# Tuning a minibinder against a bacterial glutamine amidotransferase

The target is a bacterial glutamine amidotransferase.

Target sequence: MKPFLLLQHRYLDEASDDEYEAVLKYGPLSPNEVHRIRMEKQSLGDIDLNEYSGVIVGGGPANVSDPEEKKRPEQLRFEKELNQLYDRIFESDFPYLGMCYGLGSVTRYLNGEVSKERYGETAGAVTINLVPGVTDPVLAGIPSTFRALAGHKEACQALPEGAVLLAGSDACPVQMIRYKKNIYATQFHPEKSGEKGLKIYSNFREICLGV

Starting binder sequence: SWGMSPKSRYLYYKEMAQDALDQLEASLDRDEAAIRELMRDVRQFIASLKRAKAENPEEPLLARLTRADFRLMEQLVDAGDVEGLIAFFERILR

The predicted pose of the binder on its target:
Amino acid sequence: MKPFLLLQHRYLDEASDDEYEAVLKYGPLSPNEVHRIRMEKQSLGDIDLNEYSGVIVGGGPANVSDPEEKKRPEQLRFEKELNQLYDRIFESDFPYLGMCYGLGSVTRYLNGEVSKERYGETAGAVTINLVPGVTDPVLAGIPSTFRALAGHKEACQALPEGAVLLAGSDACPVQMIRYKKNIYATQFHPEKSGEKGLKIYSNFREICLGV
Amino acid sequence: SWGMSPKSRYLYYKEMAQDALDQLEASLDRDEAAIRELMRDVRQFIASLKRAKAENPEEPLLARLTRADFRLMEQLVDAGDVEGLIAFFERILR
């Protein structure tokens, strides 16, 4: 099968490695099925999406809503590179899963509002509630409520135009979205959220391989 | 419980502490308003650490934090003492 492109944005090596190991374990995916790029350390380069089954954007400490003067030089660069890749992903509806930082990144690309004004969540587990009656292949086998790790200062202030809301929590109304058919993002960390969150990973893998 | 591995919980808090340290270091020459905003963020992080320690007292990073450490962090934040907070986070991340 074609590999998955994993784009990471964590400055701490141990956290980056833990995220990568979770993608391998819970996909499941072997190392030769993942092209890992640590975008905080290196330029994205030329990407041909036809060489990949899907794109996964990991989380990290960066906040998209920070003013530019507060952003690290790496962040200014990788945000520009991501937005350029998103032109192709969103135009072709290429399979995409963004987590934590990835939701903020996608929302800003869609001209949605991300800010620290409302809906931040203290680090730890939160209860995720699926939108009543919603169905989607990414949600296969996932109960209507489950626990997931969240922790974020910024949040989507409203659902981006064109997006479908899949889940929320009591404190954060936009926890999971879909855009078009194959583009997903979560505020919570499915890879760090126990058995239920792990199902999102394998469901996404099945979506990518079925397209 | 929600089933996150002990290693992943430790690394989650370690990454947050490292990020706080990085922001403190970047703010050494900032004006009073920027420092006040940073202290609000650090105070929220300290509150998260207190909750996490109460729930998971044996996590490696959290196990190292005593009641005196939390009092010191709170005193440093109340004083806006960026250099003191840098020294504190450097110590706990070692």

All structures and binding effects described here are computed, and only experiments could confirm them.

## Helix 2 and the loop beyond it

Round 1 makes F45L in the binder's helix 2, and predicted binding is essentially unchanged. Neither the aromatic ring nor the smaller leucine keeps a steady contact with the target. The starting design remains the parent sequence, on which new substitutions are made.

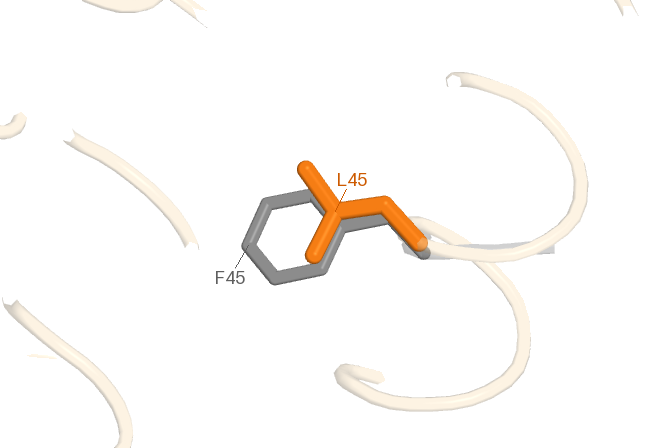
F45L, with the old side chain gray and the new one orange; target residues, blue in other close-ups, are too distant to appear. These views use one predicted model apiece and draw its polar contacts as dashes; a bond that most other predictions lack is treated as absent in the text.

In round 2, F45L+L65I is predicted to strengthen binding, and it becomes the parent sequence. Since F45L alone is neutral, the loop substitution L65I seems to make the difference, possibly in concert with L45. Neither residue engages the target, so the effect is presumably indirect. Binder D41 gains a salt bridge to target K153 and binder R51 a hydrogen bond to the target's T122 backbone, although binder Y12 loses its bond to the target's A150 backbone.

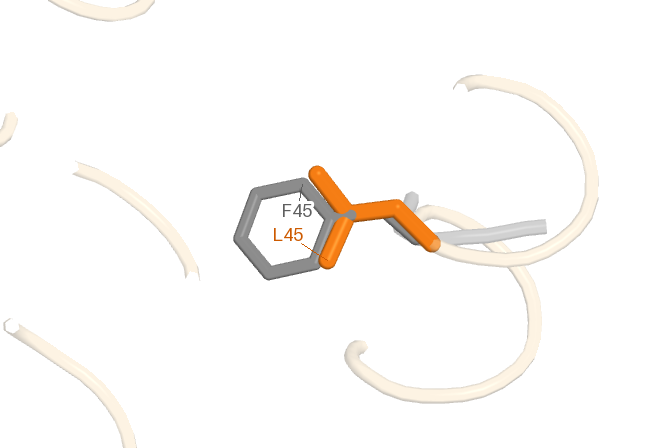
F45L in round 2, with no target residue near enough to draw.

## Helix 1 and the charged surface opposite

Round 3 tries E15Y+Q44D, which is far less likely to bind, by the model. In the parent sequence, E15 on helix 1 forms a salt bridge with target R10, while Q44 on helix 2 only grazes target K153. Tyrosine would forfeit that charge pairing, but the variant cannot be placed reliably on the target, and neither substitution can be singled out. Both are dropped.

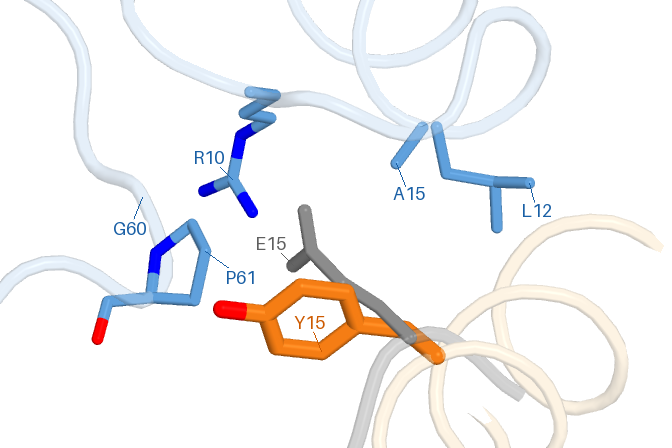
E15Y beside target R10, L12, A15, G60 and P61.

D22E, in round 4, leaves predicted binding about where it was and is not kept. Both acids form a salt bridge from helix 1 to target R72, whose long, flexible side chain probably accommodates the extra methylene.

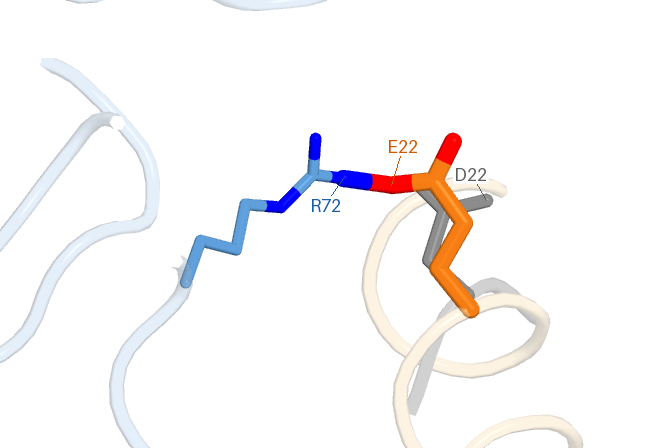
D22E with target R72.

Round 5 introduces S8D, which is predicted to weaken binding. The binder's serine hydrogen-bonds to target D18. Aspartate contacts target K192 but puts a negative charge beside D18, so repulsion plausibly replaces a favorable interaction. On helix 2, binder S48 and R51 also lose hydrogen bonds to the target backbone. Serine stays.

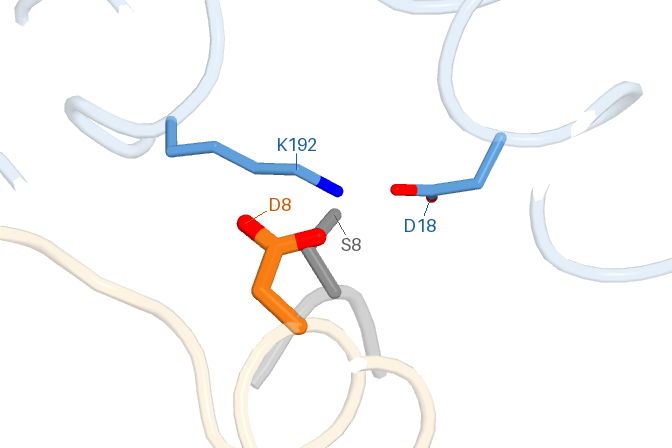
S8D with target D18 and K192.

Round 6, K7F+E15D, is predicted to impair binding severely and is discarded. Binder K7 pairs with target E21, whereas phenylalanine finds no lasting partner. The shorter D15 still forms a salt bridge with target R10, but no longer nestles against it. The cost could come from the lost lysine, the shortened acid or both.

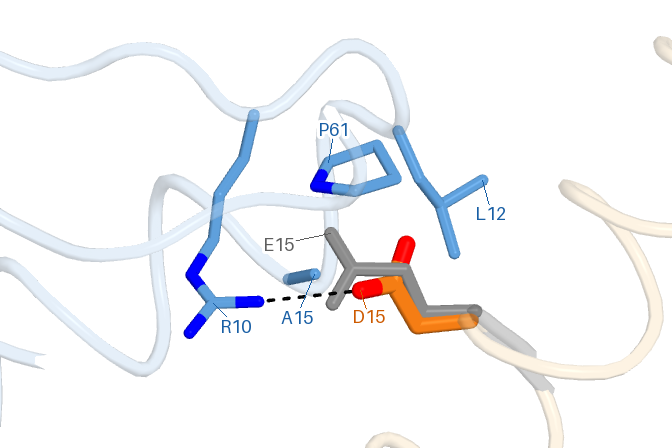
E15D with target R10, L12, A15 and P61.

With D19P in round 7, the design is much less likely to bind, by the model. Binder D19 rests against target P61, which the new proline only brushes. Proline also lacks a backbone NH and may distort helix 1. Contacts shift on helix 2 as well, where binder D41 loses target K153 and binder S48 loses target A123. The parent sequence stands.

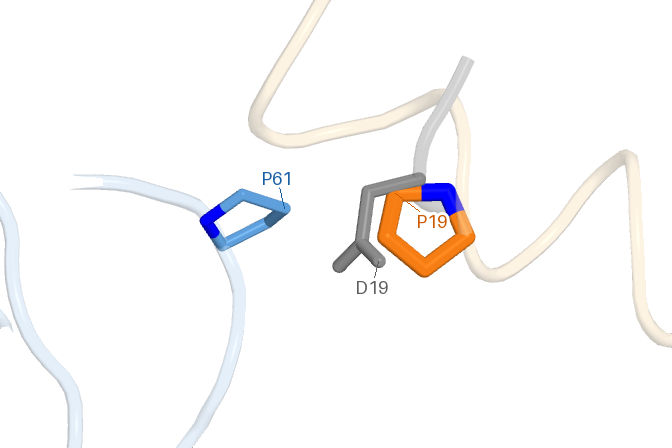
D19P opposite target P61.

## Helix 2 and the target loop around T122

Round 8 brings Q44L+N56H, which is predicted to improve binding and is carried forward. Where glutamine hardly reached target K153, leucine lies against both K153 and T122, probably using the nonpolar parts of those side chains. Binder D19 now pairs with target K153, and binder D41 switches from that lysine to target K116. Binder loop position 56 has no steady contact before or after, so L44 is the likelier contributor, though it is not tested alone.

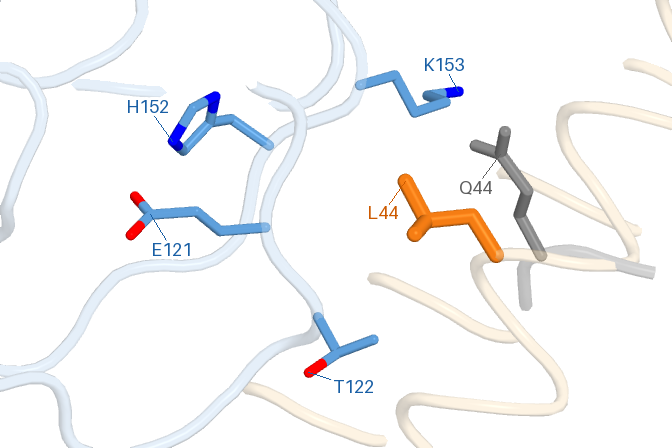
Q44L among target E121, T122, H152 and K153.

In round 9, Q23E+R51M is predicted to weaken binding. Binder R51 lies along target A123 and G124 and hydrogen-bonds to target T122 and the A125 backbone. Methionine cannot donate those bonds and scarcely meets T122. On helix 1, Q23 had only skimmed target K70; E23 gains a salt bridge to target K153 but sits near the like charge of target D66. Either substitution could be responsible, and neither is kept.

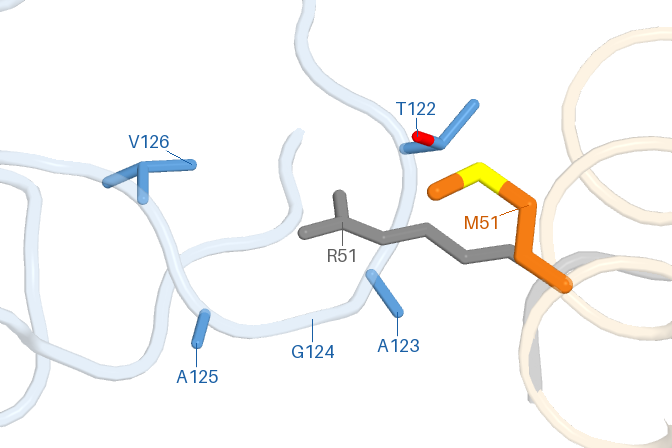
R51M alongside target T122 through V126.

Round 10 makes A52G in helix 2, and the design is more likely to bind, by the model. Neither residue has a steady target contact, and the only change elsewhere is that binder S48 stops leaning on target T122. The contacts do not explain the gain. G52 joins the parent sequence.

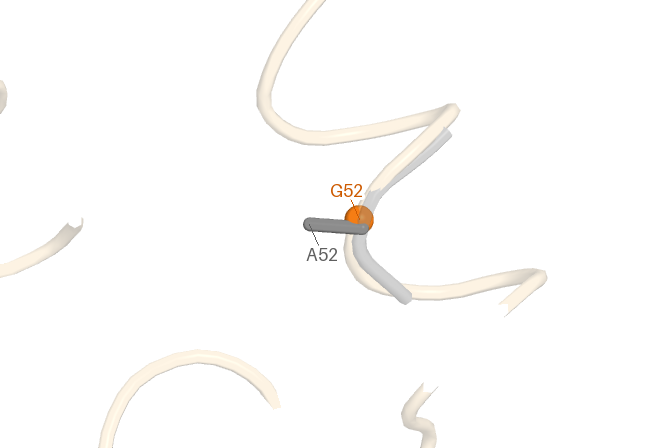
A52G, with no target residue close enough to show.

S48E+I65M, in round 11, is predicted to weaken binding sharply and is set aside. Glutamate preserves the hydrogen bond that binder S48 makes to the target's A123 backbone, and binder position 65 still has no steady partner. The losses appear on helix 1, where Y12, M16 and D19 give up interactions with target L149, A123 and K153, respectively. The larger, charged E48 or the altered loop may change how the binder sits.

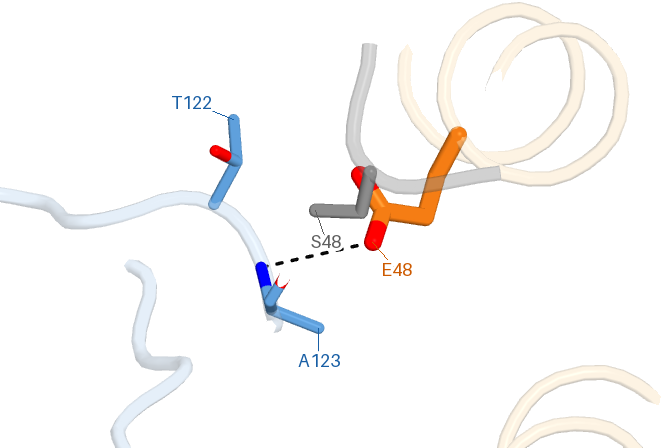
S48E with target T122 and A123.

## The N-terminal loop and the two helices

Round 12 tests K7R+E15R, which is predicted to impair binding greatly. Arginine at binder position 15 confronts target R10 with a like charge where there was a salt bridge. At position 7, arginine keeps the positive charge yet loses the pairing with target E21, merely grazing target E14. The charge reversal is the obvious suspect, though both substitutions may contribute. The parent sequence is retained.

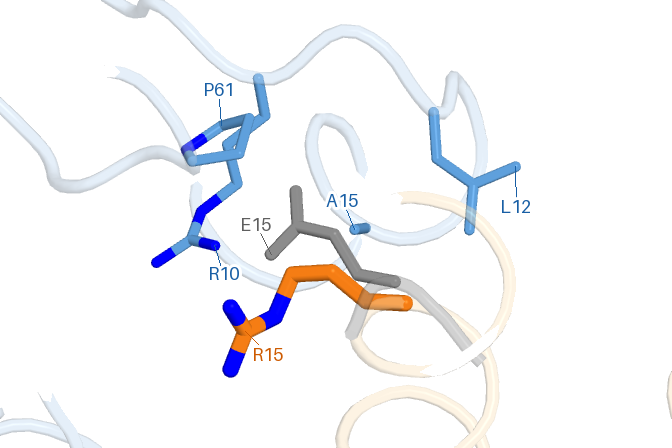
E15R near target R10, L12, A15 and P61.

For W2F+Q23R in round 13, the model sees little change in binding, and the pair is not adopted. In the binder's N-terminal loop, W2 spreads across target A125, R147, A148 and S193; the smaller phenylalanine covers A125 and L149. Binder R23 gains a salt bridge to target D66 and a hydrogen bond to the target's P61 backbone, but approaches the positive charge of target K153. Gains and losses may cancel.

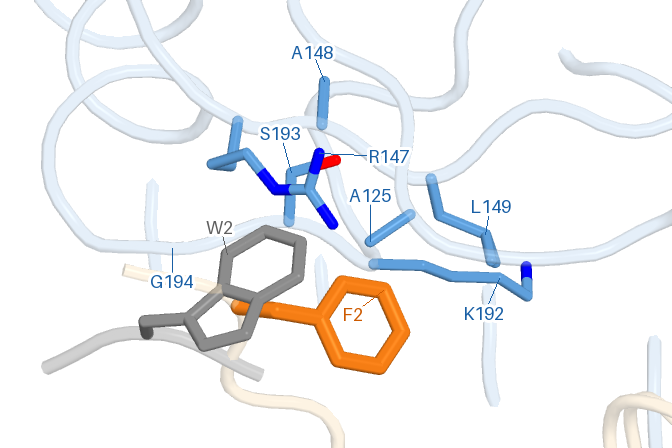
W2F with target A125, R147 through L149, and K192 through G194.

Round 14 combines M4D+R51L, giving a design less likely to bind, by the model. Binder M4 sits against target L149 and K192, a largely nonpolar contact that aspartate abandons. Leucine at binder position 51, like methionine earlier, cannot replace arginine's hydrogen bonds and only skims target T122 and A123. Either loss could matter, and both substitutions are rejected.

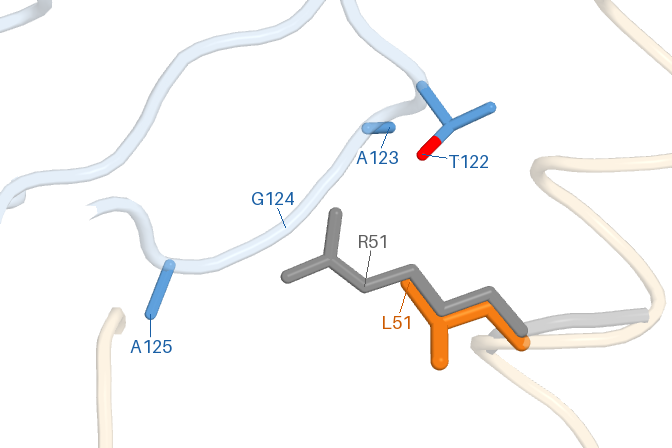
R51L beside target T122 through A125.

In round 15, M4D+E15W is predicted to weaken binding markedly and is not retained. Binder D4 again gives up target L149 and K192. Tryptophan at binder position 15 reaches target L12, A15 and P61, but the salt bridge to target R10 is gone. The drop exceeds that of the other M4D variant, suggesting that added nonpolar contact is a poor trade for this charge pair.

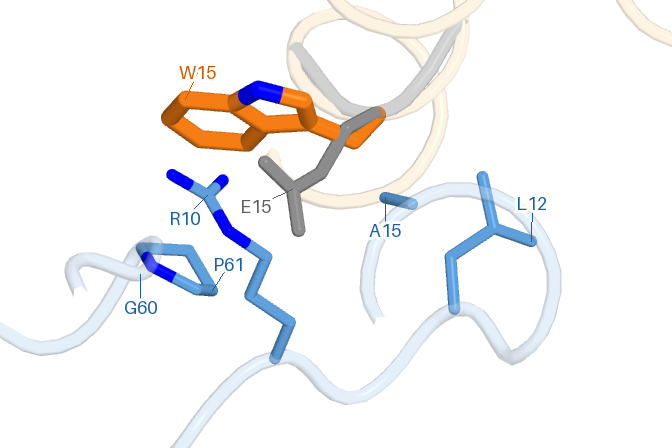
E15W among target R10, L12, A15, G60 and P61.

## The whole interface

The best design comes from round 10 and carries Q44L+F45L+A52G+N56H+L65I. By the model, it is far more likely to bind than the starting design, and its interface is predicted with confidence. Of the substituted residues, only L44 steadily contacts the target.

Final binder sequence: SWGMSPKSRYLYYKEMAQDALDQLEASLDRDEAAIRELMRDVRLLIASLKRGKAEHPEEPLLARITRADFRLMEQLVDAGDVEGLIAFFERILR

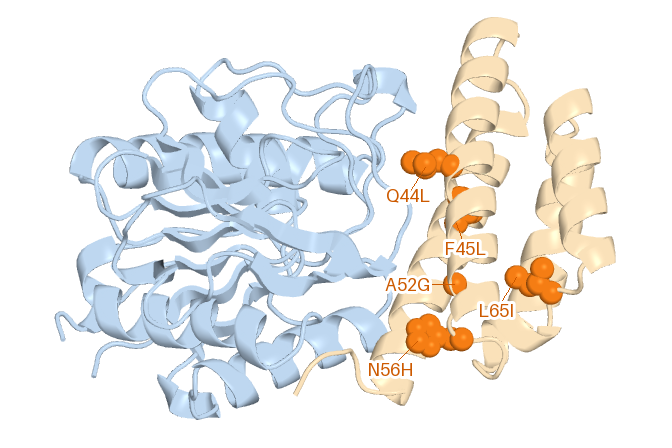
The final complex, with the target pale blue, the binder pale orange and side chains that differ from the start as orange spheres.

The predictions favor a helix 1 that complements the target's charges: binder E15 opposite target R10, binder K7 opposite target E21, and a neutral hydrogen-bond donor at position 8 for target D18. Binder D19 suits target P61 and K153, and either acid serves at position 22 against target R72. Every variant replacing E15 fares far worse, although each carries another substitution too.

On helix 2, they favor leucine at 44 against target T122 and K153, a small serine at 48, and arginine at 51 to bond with the target backbone, while D41 pairs with target lysines. In the binder's N-terminal loop, an aromatic residue at 2 and methionine at 4 cover the target surface around A125 and L149. Binder G52 and I65 appear to help without direct contact.

The predictions argue against like charges beside target R10 or D18, proline at binder position 19, acids at 4 or 48, and hydrophobic replacements for the charged side chains at 7, 15 and 51. Apart from S8D and D19P, these cautions are inferred from paired substitutions.